# Residue swaps in a minibinder against an aminotransferase domain

The target is an aminotransferase class I/classII domain-containing protein, and the sequence used here may be just one domain of it. The site spans helices, strands and loops, mixing hydrophobic side chains with charged ones.

Target sequence: MEHPEITERTVEKYKRRLSILVETLNSLGFNAKMPGGSFFLFVGIPKGIKGGRRFANGEEFSQFLITEMLISTVPWDDVGHYVRFSATFAAKGEEEEARIMQEIKARLSSVEFEF

Starting minibinder, 70 residues: QRLVVYVPRAVLRDPSGPSVIFVRPDDGSIDAPAPALPDVSPAERRRARRQLRRLLAVLRERGVTVTEID

Computed backbone of the complex, before any changes:
């Protein structure tokens, strides 16, 4: 017999994180779409920061996120220019999860991205 | 306030696990790794590991103690 509550709890956790991440990124002008069955969210990169640095590809944008915002994403430049966000970050329960999501939002909101 | 990050070596080996997002001191607790996605390619794992190590390097440059654990 399967353990449906364990599987269901896992799915709910990652769907919640992904939903919050999609909402956050879209509030900042990304064109993020809820993934159908993945722990990962791919988004097209911005052209740059308004009045500031430009990003030529996912590698440059991902490095900016690491160095300036301490957010790790995976660059994906094979077809187009994307970065991968992950819902698999560490958190002690839902309260810390919410705090981490708010921190991600605060960091990403510290600049105005231009698309 | 001093910041410390604990990173299990198993997380470094399995990039389908949590991304390291800058955490507060003493917050080394990590969810059990998400079930590995069976179809995460070796290239995806290598890319994720590289990005994690880059993040840890930036944290070390900023004076954050980063400790790898078993």
């Amino acid at each position: 017999m399967e353990h449906p509550e364990i599987t269901e709890r896992t799915v709910e956790k990652y769907k919640r994180r992904l939903s919050i991440l999609v909402e956050t990124l879209n509030s900042l002008g990304f064109n993020a779409k809820m993934p159908g069955g993945s722990f990962f969210l791919f988004v097209g990169i911005p052209k740059g920061i308004k009045g500031g640095r430009r990003f030529a590809n996912g590698e440059e944008f991902s490095q900016f996120l690491i160095t300036e915002m301490l957010i790790s994403t995976v660059p994906w430049d094979d077809v187009g220019h994307y970065v991968r966000f992950s819902a698999t970050f560490a958190a002690k329960g839902e309260e810390e999860e919410a705090r981490i999501m708010q921190e991600i939002k605060a960091r990403l909101s510290s600049v105005e991205f231009e698309f | 306030q001093r910041l410390v990050v604990y990173v299990p070596r198993a997380v470094l080996r399995d990039p389908s696990g949590p991304s390291v997002i800058f955490v507060r001191p003493d917050d080394g607790s990590i969810d059990a790794p998400a079930p590995a996605l069976p179809d995460v390619s070796p290239a995806e794992r290598r890319r994720a590991r590289r990005q994690l190590r880059r993040l840890l390097a930036v944290l070390r440059e900023r004076g954050v103690t980063v400790t790898e654990i078993d």

All structures and binding outcomes here are computed, and none has been measured. Each round applies swaps to the best binder so far, called the reference, and compares the result with it. The first reference is the starting design, which has no reliably modelled pose.

## Round 1

I21Y+R24H changes a loop residue and one in the binder's second strand, neither with known contacts. Predicted binding is essentially unchanged, and the reference stays. Y21 only grazes target L70 and R107, and H24 grazes target R99, probably too lightly to help.

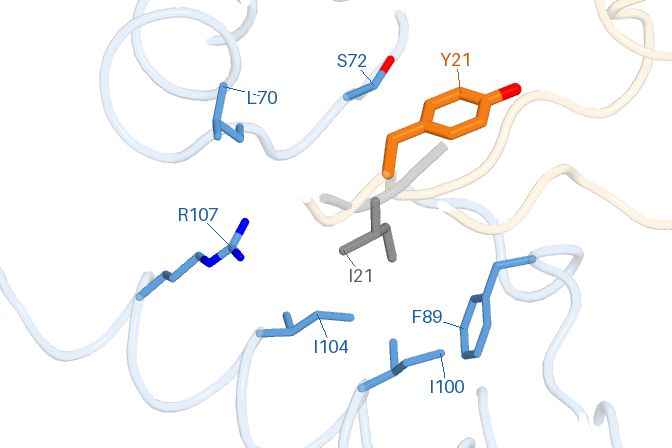
I21Y near target L70, S72 and R107, with the old side chain gray, the new one orange and target residues blue. The close-ups each come from a single predicted structure, whose polar contacts are dashed; the text counts only contacts that most of the models share.

## Round 2

Q51E puts a negative charge in the binder's second helix, where the glutamine has no established partner. The variant underperforms in silico and is dropped. Its pose is also uncertain, so contacts cannot explain the decline.

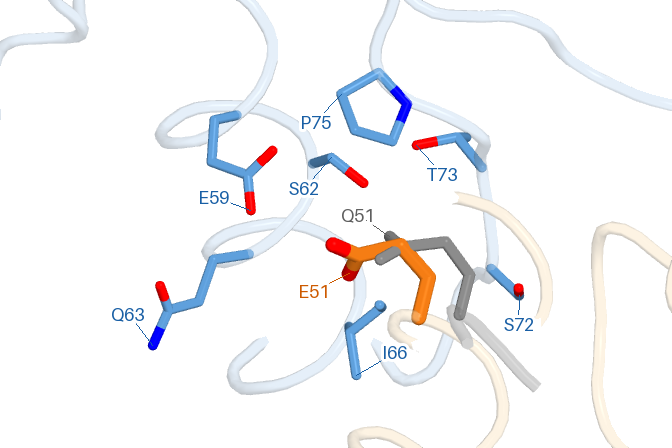
Q51E with target E59, S62, I66 and P75.

## Round 3

S19G removes the side chain of a loop serine whose contacts are likewise unknown. The variant is predicted to bind more tightly and becomes the reference. G19 forms a backbone-to-backbone hydrogen bond with target S72. Glycine's small size and flexibility may let the two main chains meet.

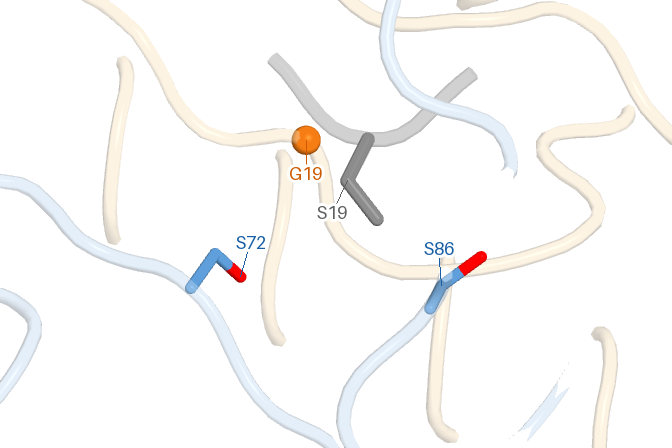
S19G with target S72 and S86.

## Round 4

The swaps are V20F+V23Y+P35E+R47M. In the reference, loop residue V20 rests on target I71 and I104, strand residue V23 brushes target R107, and loop residue P35 has no consistent partner. Helical R47 lies against target V74 and W76 and forms a salt bridge with target D78.

Predicted binding is improved, and all four are kept. F20 makes a backbone hydrogen bond with target S72, while Y23 hydrogen-bonds to target R99 and packs against it and I100. E35 meets target T10 and hydrogen-bonds to target Y14, M47 sits on target V74 and P75, and binder P38 reaches target H3. The wider contact may outweigh the lost salt bridge, but no single swap can be credited.

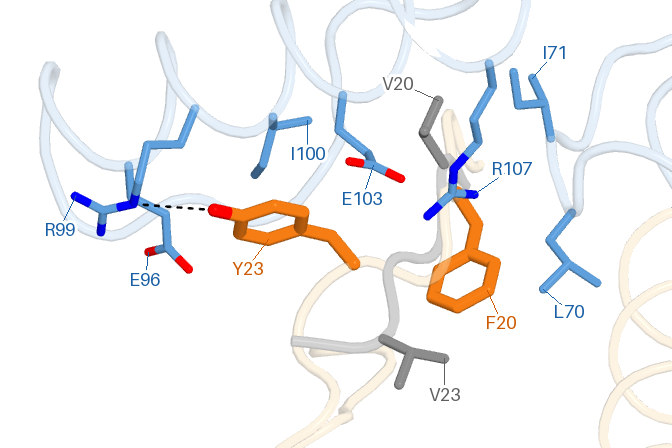
V20F and V23Y with target L70, I71, R99, I100 and R107.

## Round 5

L55V shortens a second-helix leucine that touches target I66 and L70. This design is predicted to bind more weakly and is set aside. V55 retains only I66, and binder F22 and R62 also lose target L70. Binder D31 ends up near the like-charged target E96. Valine seems too short to cover the hydrophobic patch.

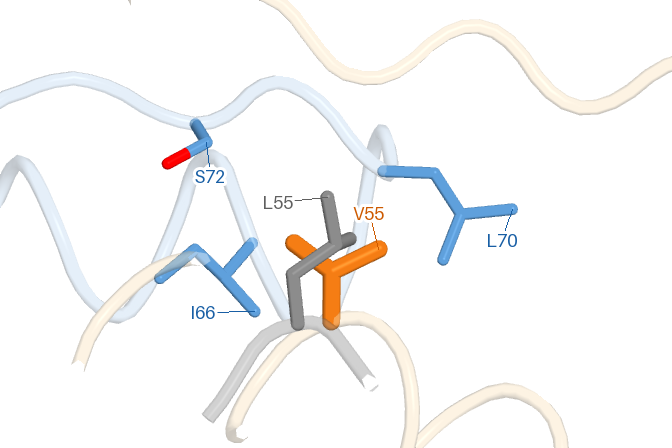
L55V with target I66, L70 and S72.

## Round 6

L55W places a large aromatic ring at the same leucine, against target I66 and L70. Predicted binding is sharply reduced, so L55 remains. No dependable pose emerges. Taken with valine, this suggests a space that suits leucine's size and shape.

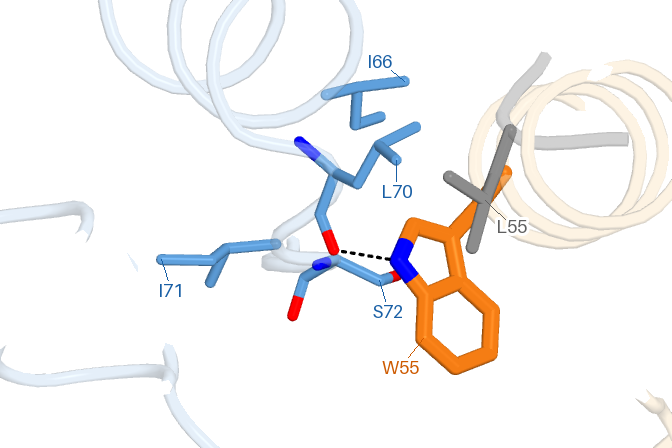
L55W with target I66, L70, I71 and S72.

## Round 7

E44Q+R50Y neutralizes two charges on the binder's second helix. E44 lies against target W76 and forms a salt bridge with target R84, while R50 pairs with target E59. The variant underperforms badly in silico and is discarded. Its pose is unresolved. Losing both salt bridges is a plausible cause, though their shares cannot be separated.

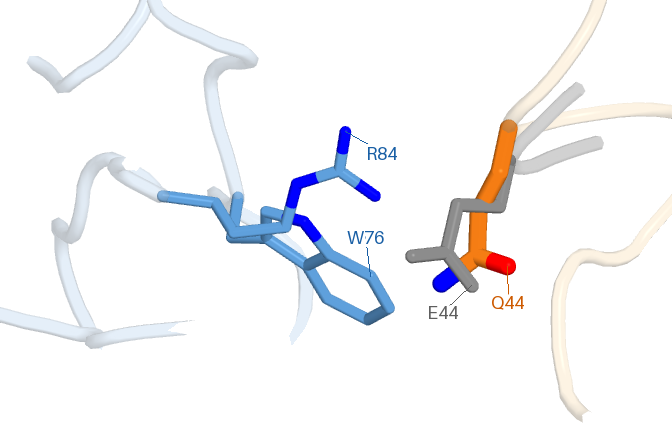
E44Q with target W76 and R84.

## Round 8

In D31Q+E35T, the third-strand aspartate starts against target A90, and the loop glutamate touches target T10 and hydrogen-bonds to target Y14. The variant performs about the same in silico, leaving the reference in place. Q31 moves to target I100, T35 only skims target Y14 and T88, and binder A32 gains a backbone hydrogen bond with target A90. Gains and losses may cancel.

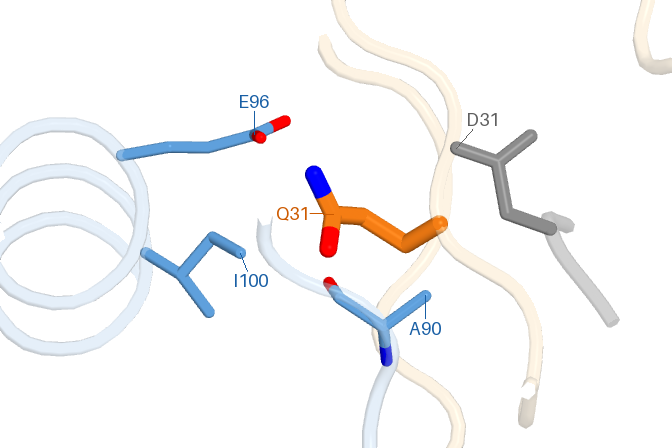
D31Q with target A90, E96 and I100, the old binder overlaid on the new pose.

## Round 9

I21Y+D31N replaces an isoleucine resting on target I104 and the aspartate against target A90. The pair outperforms the reference in silico and is adopted.

Y21 lies on target S72 and hydrogen-bonds to it through the backbone. N31 keeps its contact with target A90 and adds a hydrogen bond to that backbone, which an amide can donate and a carboxylate cannot. Binder P18 and G19 gain backbone hydrogen bonds to target R84 and S72 respectively, and binder F20 reaches target S86. A few contacts disappear, including binder Q51's hydrogen bond to target S62.

A better-seated loop may explain the gain. Neither swap is isolated, and I21Y brought no predicted benefit alongside R24H in the starting design.

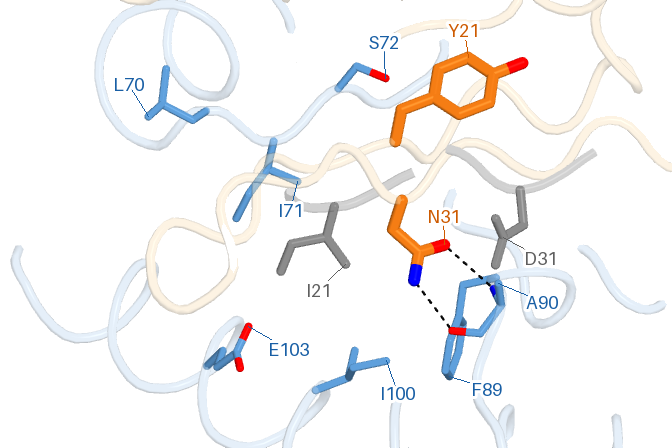
I21Y and D31N with target I71, S72, F89 and A90.

## Round 10

R24G+N31F alters two strand residues. R24 forms salt bridges with target E96 and E103 and lies on target I100, near the like-charged R99, while N31 hydrogen-bonds to target A90. The variant is predicted to bind far more weakly and is rejected.

G24 has no lasting contact, and F31 scarcely reaches target A90. Binder P18 and G19 lose backbone hydrogen bonds, and binder F22 leaves target F89. Binder E35 gains a salt bridge with target K13, but that apparently cannot offset removing both polar anchors.

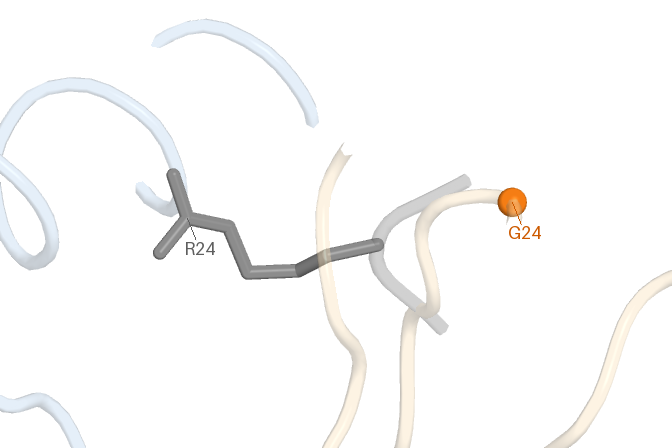
R24G, with the old binder overlaid on the new pose and no target residue close enough to draw.

## Round 11

L37I moves the branch point of a loop side chain nestled against target F39, F40 and T88. Predicted binding falls steeply, and the leucine stays. I37 holds only T88, and binder R24 loses target I100 and E103, although binder A32 and A34 gain backbone hydrogen bonds. Branching next to the backbone probably fits the aromatic pair poorly and shifts the binder.

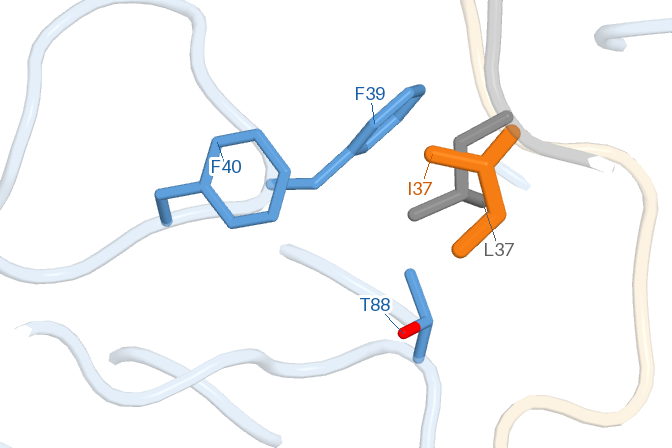
L37I with target F39, F40 and T88.

## Round 12

F20V restores the starting valine in place of a ring that now contacts target I71, F85, S86 and F89. The reversal is predicted to bind much more weakly and is not kept. V20 touches only target I104, and binder P18 and Y21 lose backbone hydrogen bonds to target R84 and S72. The ring likely both fills a pocket and holds the loop in position.

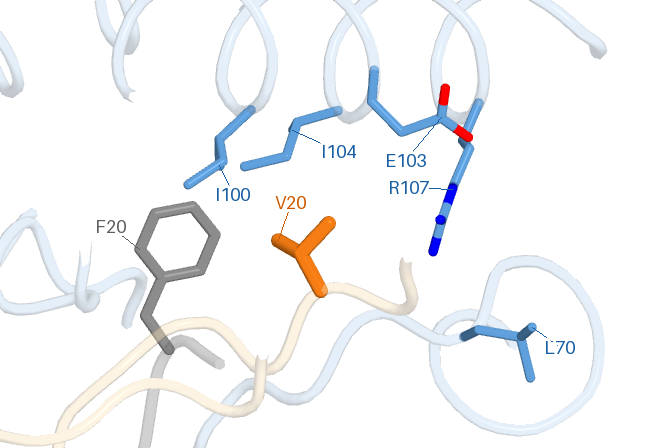
F20V with target L70, I100, I104 and R107, the old binder overlaid on the new pose.

## Round 13

F20M offers a flexible hydrophobic chain to the same pocket of target I71, F85, S86 and F89. Predicted binding is reduced, so F20 stays. M20 keeps I71 and S86 and adds target I104, but misses both phenylalanines. Binder G19, P33 and V40 lose contacts, while binder A34 and E35 gain some. Methionine appears to fill more space than valine without replacing the aromatic packing.

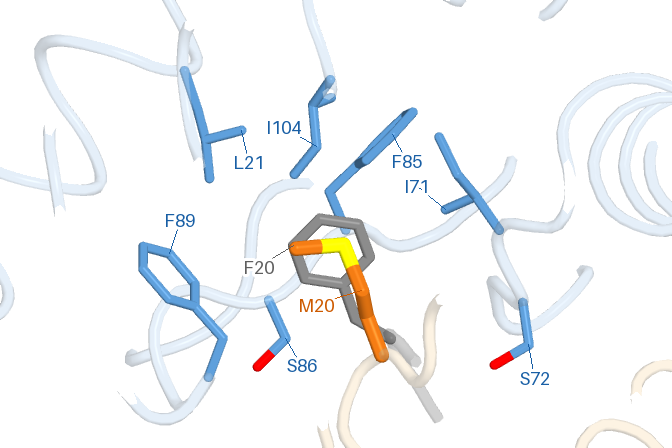
F20M with target I71, F85, S86, F89 and I104.

## Round 14

F20M+D39N combines that pocket swap with a change to a loop aspartate that has no regular target partner. The variant underperforms in silico, and the reference holds. M20 touches target S86 and I104, again missing F85 and F89, and N39 finds no steady partner. The missing ring is the likelier cause, since F20M alone fares similarly.

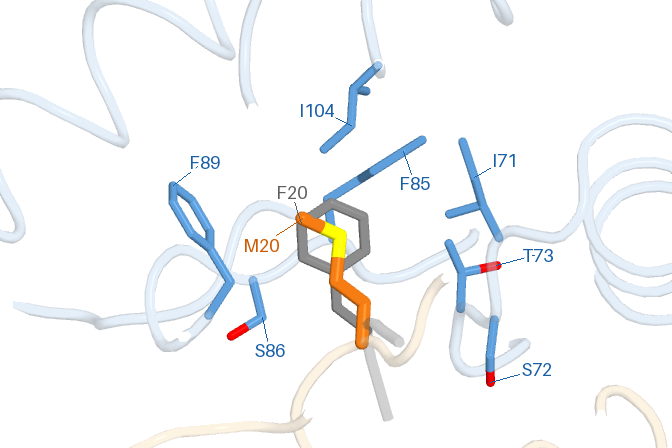
F20M with target I71, F85, S86, F89 and I104.

## Round 15

The swaps are F22W+D39N+R50E+L55M. Strand residue F22 sits among target I71, F89, I100 and I104, and D39 lacks a stable contact. R50 pairs with target E59, and L55 covers target I66 and L70.

Predicted binding is greatly reduced, and none is retained. The model settles on no trustworthy pose. E50 could repel target E59 and W22 could crowd its pocket, but the cause cannot be assigned.

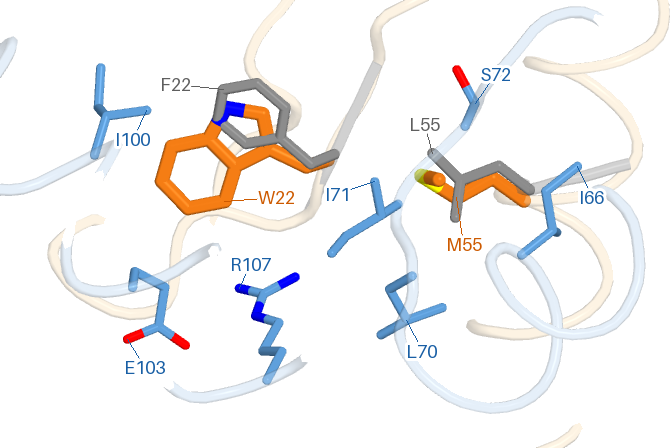
F22W and L55M with target I66, L70, I71 and I100.

## Round 16

P18A replaces a loop proline whose backbone hydrogen-bonds to target R84. The variant is predicted to bind more tightly and takes over as the reference. A18 keeps that bond, and binder F20 now also reaches target L21. Removing proline's constraint may let the neighbouring phenylalanine settle deeper.

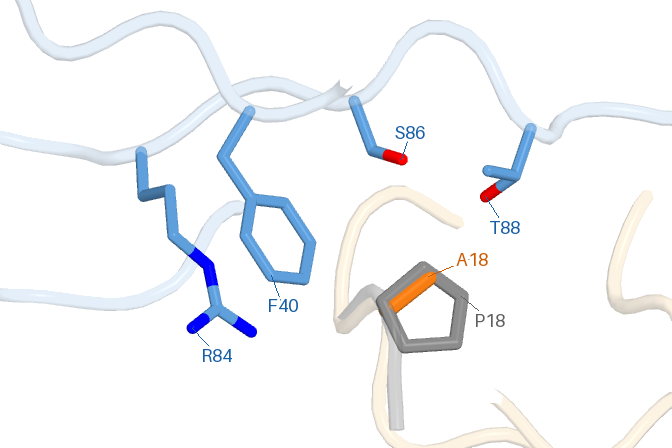
P18A with target F40, R84, S86 and T88.

## Round 17

F22L substitutes an aliphatic chain for the ring among target I71, F89, I100 and I104. Predicted binding is about the same, so the reference keeps F22. L22 retains I71 and I104 and trades the others for target E103 and R107. Binder F20 shifts from target L21 to I104, and binder G19 loses its backbone bond with target T73. This position seems to tolerate leucine by repacking.

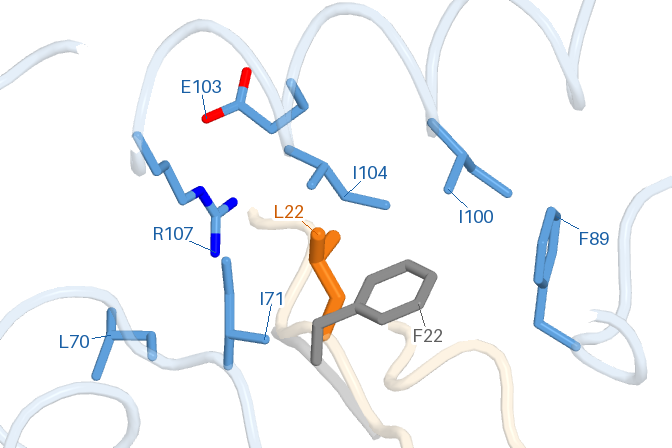
F22L with target I71, F89, I100, I104 and R107.

## The resulting design

The best design is the one from round 16, carrying P18A+S19G+V20F+I21Y+V23Y+D31N+P35E+R47M. It far outperforms the start in silico, and its interface is modelled with confidence.

Final sequence: QRLVVYVPRAVLRDPSGAGFYFYRPDDGSINAPAEALPDVSPAERRMARRQLRRLLAVLRERGVTVTEID

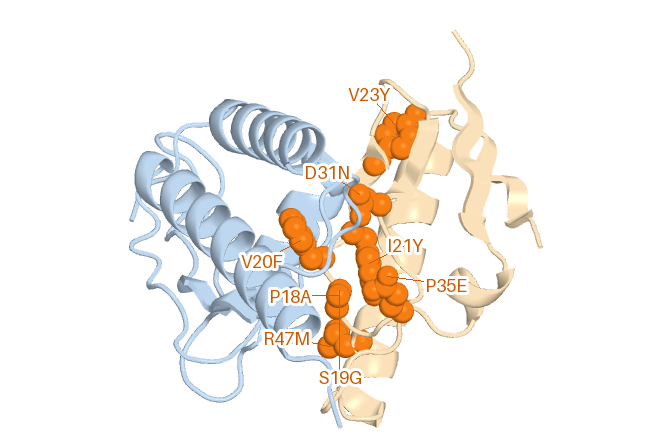
The final complex, with the target pale blue, the binder pale orange and side chains that differ from the start as orange spheres.

## What this target wants

The predictions favor a binder segment that lays its backbone along the target: G17 and A18 bond to target R84, G19 to target S72 and T73, Y21 to target S72, and Y23 to target L70 and R107. Alanine is preferred over proline at binder position 18, and glycine over serine at 19.

For hydrophobic anchors, they favor binder F20 among target L21, I71, F85, S86 and F89, binder L37 on target F39 and F40, and binder L55 on target I66 and L70. Binder position 22 accepts phenylalanine or leucine.

Around these, the favored designs pair binder R24 with target E96 and E103, binder E44 with target R84, and binder R50 and R54 with target E59, while binder N31 hydrogen-bonds to target A90. Evidence for these polar roles comes from combined swaps or modelled contacts alone.

The predictions argue against valine or methionine at binder position 20, isoleucine at 37, valine or tryptophan at 55, and swap combinations that remove the salt bridges. Glutamate at 51 is also disfavored, though it was tried only in the starting design.